Target: ribosome maturation factor RimM from Shewanella denitrificans.

Target sequence: MSDNQQPVVLGKLGSSHGIKGWLKITAYTDSVEGIFDYVPWLIKDQGVWREVKVTQWRFQGKAVVAELEGVTTREQAQMLTNCEIAILPEQMKELDDNDFYHRDLIGCEVTNVNGYNLGIVDQIVETGSNDVLLVKANAKDAFGKVERMIPFVTEQFIKQVDLQGKQIVVDWDPDF

Starting minibinder sequence: SFMKRFDMSELKTPAEVRAAIEETERQIRDVLRNAPPSERKGYLKENFKQLFAMKELLKRLRQ

Backbone model:
Amino acid sequence: MSDNQQPVVLGKLGSSHGIKGWLKITAYTDSVEGIFDYVPWLIKDQGVWREVKVTQWRFQGKAVVAELEGVTTREQAQMLTNCEIAILPEQMKELDDNDFYHRDLIGCEVTNVNGYNLGIVDQIVETGSNDVLLVKANAKDAFGKVERMIPFVTEQFIKQVDLQGKQIVVDWDPDF
Amino acid sequence: SFMKRFDMSELKTPAEVRAAIEETERQIRDVLRNAPPSERKGYLKENFKQLFAMKELLKRLRQ
């Protein structure tokens, strides 16, 4: 095993959350949700690093919770509590371009917290601070919008990201 | 113009705030289409900062 394959630890899986296999995330990144910029993850499961896919994540108060592919019960989640989360150094080079995570968001359906379909992510704009989702509204939008500009500001506006289902839940007024 | 600034203290009604929001959104689209690449992020940062401040003001005025 060579030294250039040592994973970079970014956090760990916490306690189970609920009965459907979700886990609280302890993140060592600058922001709690920043750990999701580094998908897919490696976890150290019984001493062995293996890849896991994050399928969804959301805020739960000030904490974040995540769903992992194949982890669907509380019992399965409890078996993973305290597993370290890491990425390979090569993943850090790729993520420096910022294109990988943004490509996963394009095409996502955007729904507000009240269930209104705000449209589909068409483009992501870098602004020098928060990224902004350009969401193309559906043709018969009830509020007459053609496009919505929603800041990718976690906790405040972005409530849930379902990468597998290609859905994002936002706290956003549909008339904006 | 790539950045018309609005003074939040002078926007008194929801209608005034909505008009300023629409102008700022028009400016953002103009920046995306027409601004030189080296200046684009600077204009976007200021335009989006203003846009979201105005949307928050609109929310408060509706209460």

All structures and outcomes here are computed predictions, untested by experiment.

Variant 1 is Leu44Ser/Arg62Leu, both in the binder's second helix. In the starting design, the first parent, Leu44 rests against target Val125 and Arg62 forms a salt bridge with target Asp175. The pair probably impairs binding severely. No reliable pose emerges, perhaps because serine is too small and polar to cover the valine.

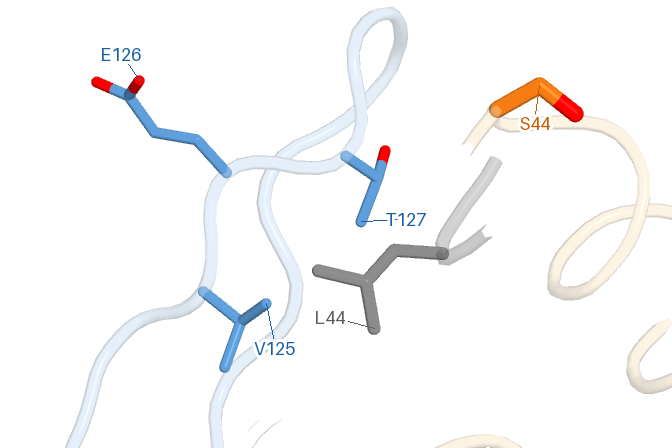
Leu44Ser laid onto the parent's pose, with the old side chain gray, the new one orange, and target Val125, Glu126 and Thr127 blue. These views use one predicted model apiece and draw its polar contacts as dashes; the text goes by what most predictions agree on, which may be fewer bonds.

Variant 2, Arg29Gln/Leu32Phe, alters the first helix, where Arg29 pairs with target Glu147 and Leu32 touches target Val125. The complex is likely far looser than with the parent. The binder's placement becomes uncertain; the lost charge, the bulkier ring or both could be responsible.

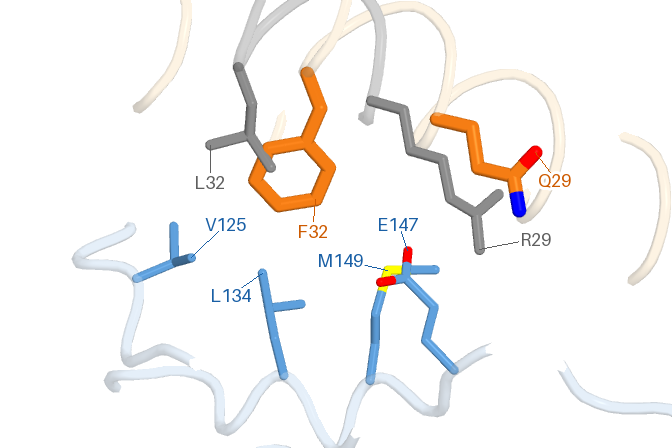
Arg29Gln/Leu32Phe with target Val125, Leu134, Glu147 and Met149.

Variant 3, Arg62Tyr, replaces only the arginine that pairs with target Asp175. Carrying it, the binder is probably about as strong as the parent, which stays. Tyrosine finds no lasting contact, suggesting that this salt bridge is dispensable and that Leu44Ser was the likelier problem in variant 1.

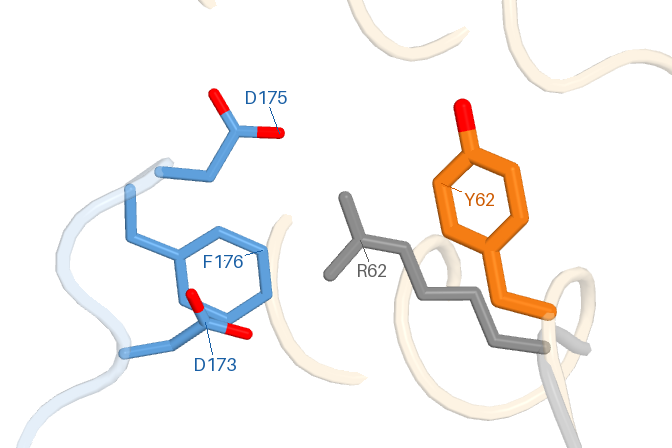
Arg62Tyr with target Asp173, Asp175 and Phe176.

Variant 4 is Glu25Asp/Arg62Met. Glu25 lies against target Met149, and Arg62 bridges to target Asp175. These mutations probably weaken binding greatly. The binder has no dependable pose. Aspartate keeps the charge but is one methylene shorter and may not reach the methionine, although its effect is not isolated.

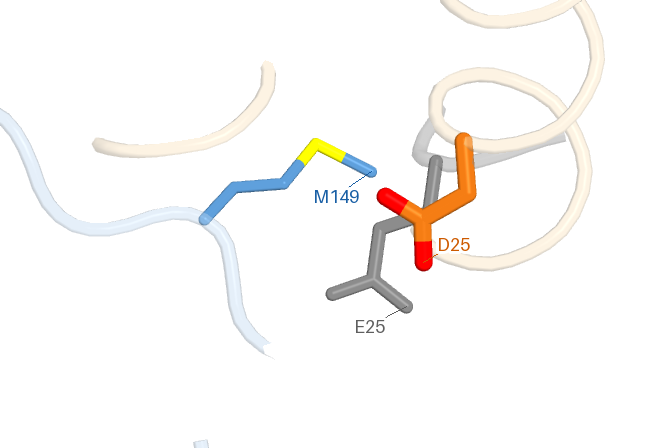
Glu25Asp with target Met149.

Variant 5 is Arg29Tyr/Phe48Tyr. Arg29 pairs with target Glu147, while Phe48 sits among target Thr127, Val132 and Met149. The resulting complex is likely much looser than the parent's. No clear binding mode appears. Burying a hydroxyl in a mostly nonpolar patch could be costly, as could losing the salt bridge.

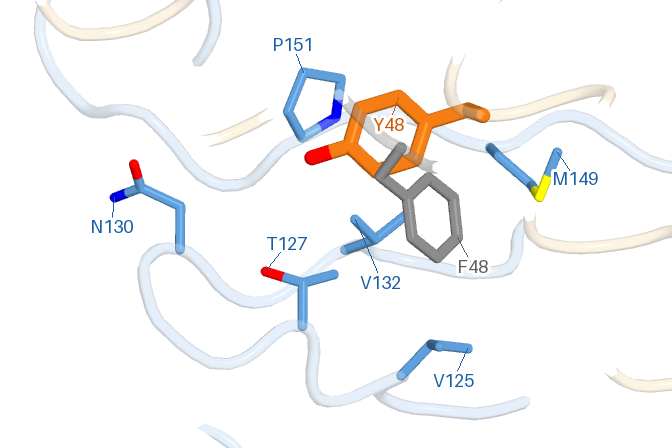
Phe48Tyr with target residues including Thr127, Val132 and Met149.

Variant 6, Arg29Leu/Arg62Gln, removes the arginines that pair with target Glu147 and Asp175. This is probably a weaker binder than the parent. Its pose is uncertain. Since position 62 tolerates tyrosine, suspicion falls more on the loss of Arg29.

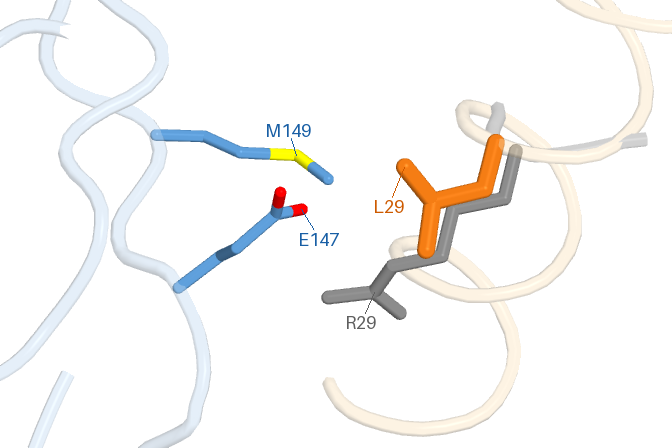
Arg29Leu with target Glu147 and Met149.

Variant 7 is Glu25Leu/Lys55Glu, at positions touching target Met149 and Phe176, respectively. The combination probably impairs binding. The binder shifts: both new residues meet target Phe176, as do binder Arg18 and Ile21, and Glu55 also reaches target Phe157. Meanwhile, binder Leu44, Phe48 and Phe52 lose target Val125, Met149 and Val132, respectively. The new contacts seem a poor trade for that central packing.

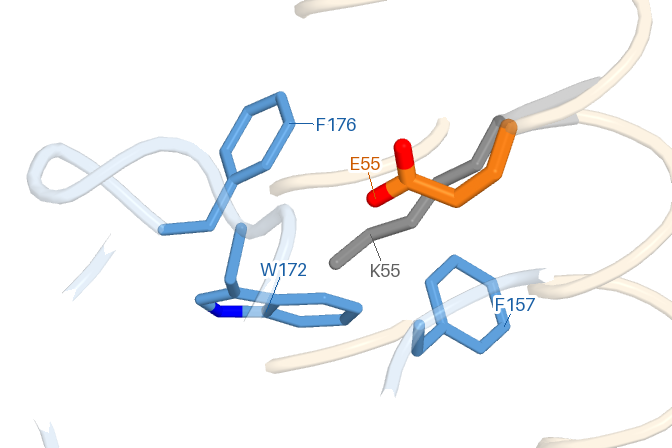
Lys55Glu with target Phe157, Trp172 and Phe176, the parent laid onto the new pose.

Variant 8 is Leu32Ser/Lys45His. Leu32 covers target Val125, whereas Lys45 only grazes target Thr127. The complex is likely far looser than with the parent, still the starting design. No trustworthy pose results. As in variant 1, serine replaces a leucine on that valine, making lost hydrophobic cover a plausible cause.

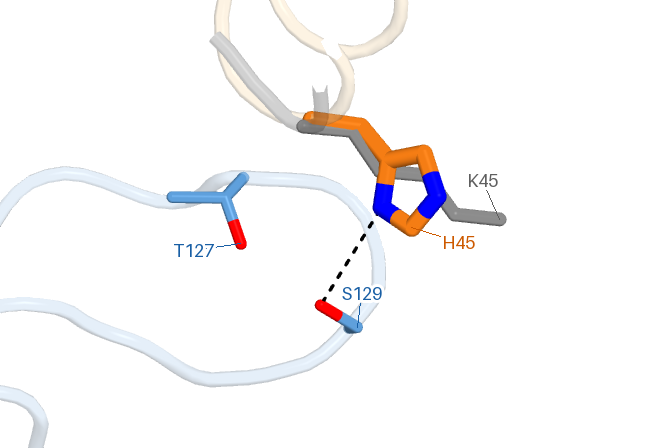
Lys45His with target Thr127 and Ser129.

Variant 9 is Ile28Val/Lys41Arg. Ile28 touches target Met149, and Lys41 lies along target Glu126 in a salt bridge. With these mutations, the binder is probably stronger than the parent, and takes its place. Val28 keeps the methionine contact, while Arg41 keeps the bridge and extends over target Thr127 and Gly128. The broad guanidinium group may suit this loop, but neither mutation is tested alone.

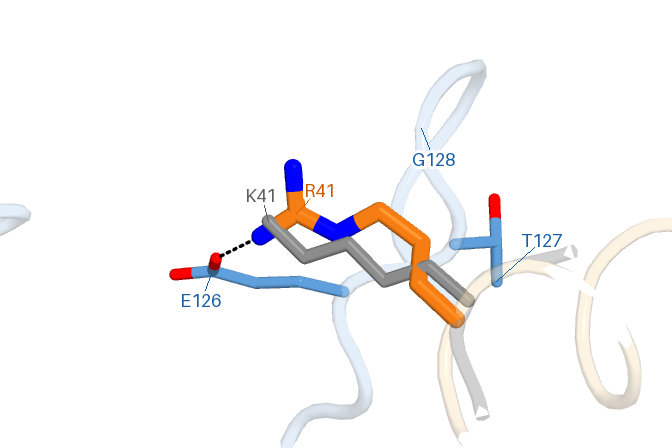
Lys41Arg with target Glu126, Thr127 and Gly128.

Variant 10, Leu58Ala, trims a side chain that leans on target Phe176. It probably makes no real difference to binding, and the parent stays. Alanine still touches the ring, binder Ile21 and Arg62 join it, and binder Glu25 pairs with target Lys145. Leucine's bulk appears unnecessary here.

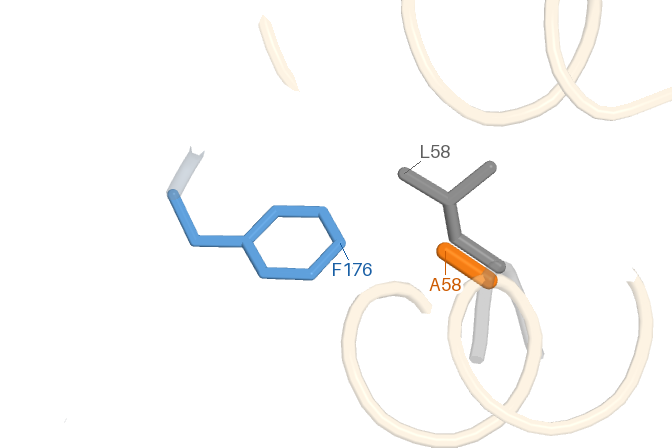
Leu58Ala with target Phe176.

Variant 11, Lys55Ile, changes another neighbor of target Phe176. The complex is likely much tighter than with the parent, and the mutation is carried forward. Ile55 contacts both target Trp172 and Phe176. Binder Arg18 gains a hydrogen bond to the backbone of target Asp175 and a contact with target Phe176, and binder Glu25 bridges to target Lys145. A branched hydrocarbon presumably suits the two aromatic rings better than lysine, whose charge is costly to shield from water.

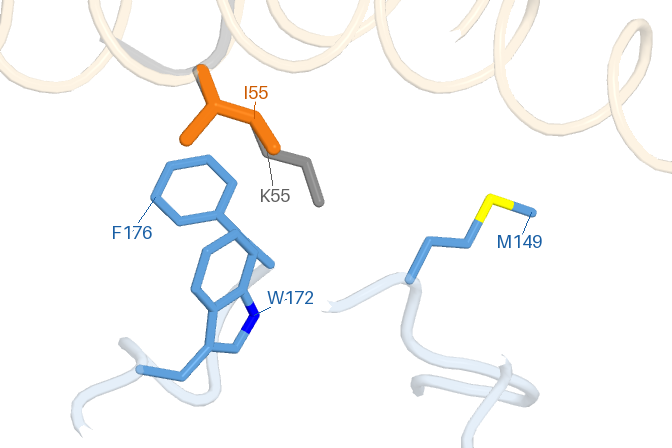
Lys55Ile with target Met149, Trp172 and Phe176.

Variant 12 is Val28Glu/Leu58Tyr. Val28 sits on target Met149, and Leu58 on target Phe176. This binder is probably far weaker than the new parent. It cannot be placed reliably. Glutamate may bury a charge against the methionine, and tyrosine may crowd the phenylalanine.

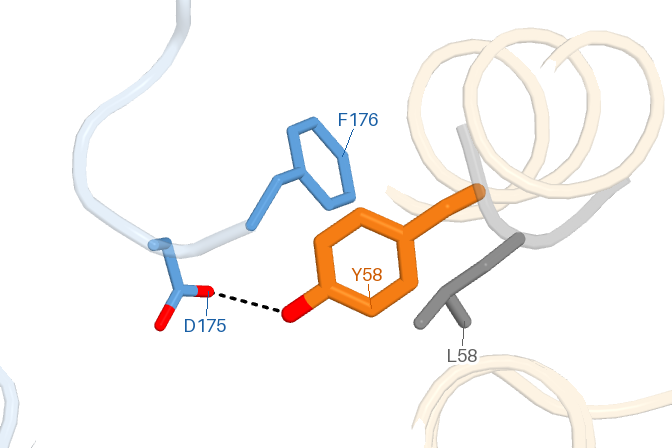
Leu58Tyr with target Asp175 and Phe176.

Variant 13, Val28Ala/Phe52Val, shrinks two side chains: Val28 on target Met149, and Phe52 on target Val132, Pro151 and Trp172. The pair probably impairs binding greatly. Ala28 retains its contact, but Val52 meets only target Phe157. Binder Arg18 and Glu25 change partners, losing their recently gained hydrogen bond and salt bridge. Valine likely cannot fill the space the ring leaves.

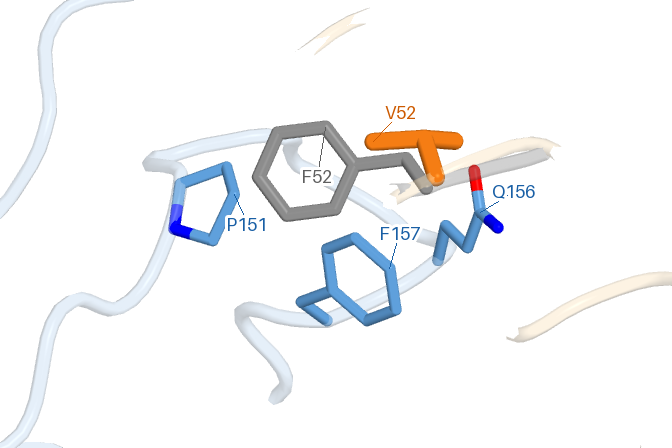
Phe52Val with target Pro151, Gln156 and Phe157, the parent laid onto the new pose.

Variant 14 is Phe48Asn/Leu51Met. Phe48 now spans target Val125, Thr127, Val132 and Met149, and Leu51 also touches that methionine. The complex is likely far looser than the parent's. No convincing pose remains. Replacing so central a ring with a small polar amide is the likelier cause, though Leu51Met may contribute.

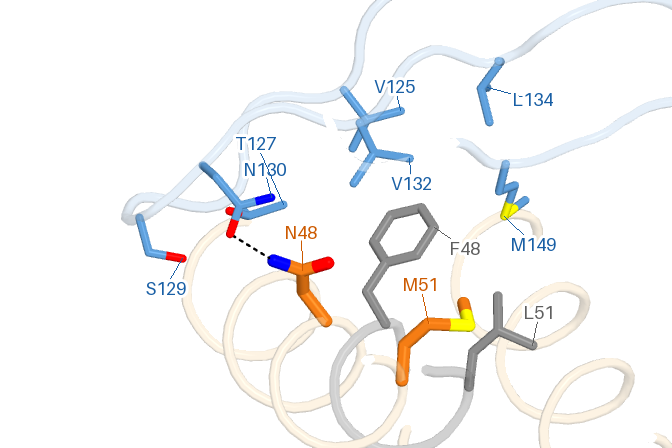
Phe48Asn/Leu51Met with target residues including Val125, Thr127, Val132 and Met149.

Variant 15, Phe52Leu, changes only the ring that meets target Val132, Pro151 and Trp172. Carrying it, the binder is probably much weaker than the parent. Leucine keeps just the proline contact, while binder Phe48 loses target Val125 and binder Arg18 loses target Phe176. Hydrophobicity alone seems insufficient; the site appears to need phenylalanine's reach and flat face.

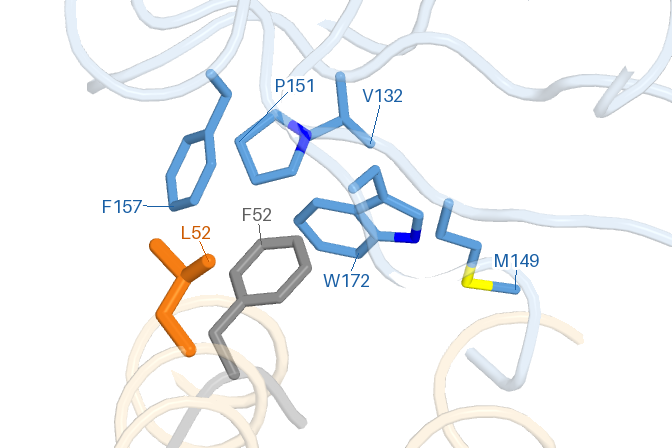
Phe52Leu with target residues including Val132, Pro151 and Trp172.

Variant 16 is Lys45Arg/Leu58Ala. Lys45 brushes target Thr127, and Leu58 rests on target Phe176. Together the mutations probably improve binding, and both are kept. Arg45 only skims target Thr127 and Ser129, Ala58 stays on the ring, and binder Arg62 gains a salt bridge with target Asp173. Leu58Ala alone looked neutral, which hints at a role for Arg45, but that was in a different parent, and the arginine's faint contacts do not explain the gain.

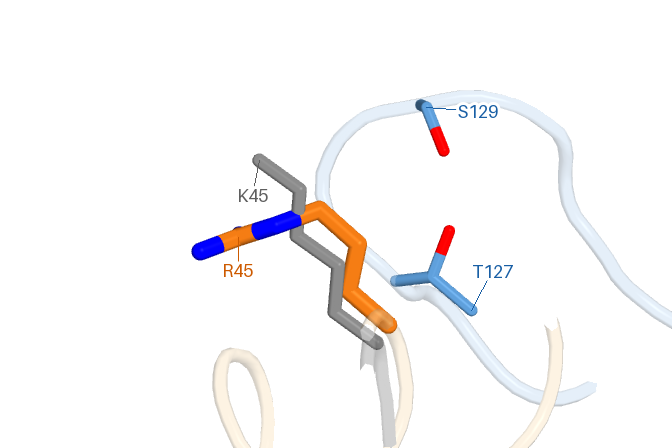
Lys45Arg with target Thr127 and Ser129.

The best design overall is variant 16, which carries Ile28Val/Lys41Arg/Lys45Arg/Lys55Ile/Leu58Ala. It is predicted to bind far better than the starting design, with a confidently modelled interface.

Final sequence: SFMKRFDMSELKTPAEVRAAIEETERQVRDVLRNAPPSERRGYLRENFKQLFAMIELAKRLRQ

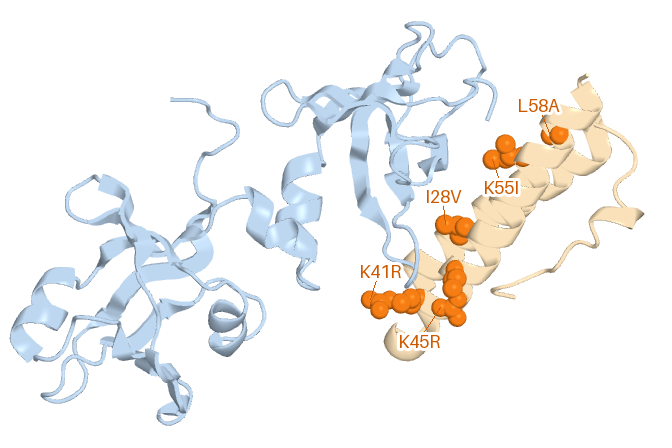
The whole final complex, with the target pale blue, the binder pale orange and the side chains that differ from the start as orange spheres.

Against RimM, the predictions favor a hydrophobic center laid over the strand residues Val125, Val132, Met149 and Pro151. On the binder, that means phenylalanines at 48 and 52, supported by leucines at 32, 44 and 51 and an aliphatic residue such as valine at 28. Beside this center, target Trp172 and Phe176 favor nonpolar isoleucine at binder position 55, while alanine suffices at 58. The preferences for Phe52 and Ile55 are the best supported, since single mutations isolate them.

Around the rim, the favored design matches the target's charges: binder Arg29 pairs with target Glu147, binder Arg41 with target Glu126, binder Arg18 with target Asp175, and binder Glu25 with target Lys145. The binder's Arg62 appears replaceable, at least in the starting design, and the role of its Arg45 is unresolved.

The predictions disfavor shrinking binder Phe52, even to leucine. Less certainly, because the mutations come in pairs, they also disfavor polar or charged side chains at binder positions 28, 32, 44 and 48, shortening Glu25, and giving up the positive charge at 29.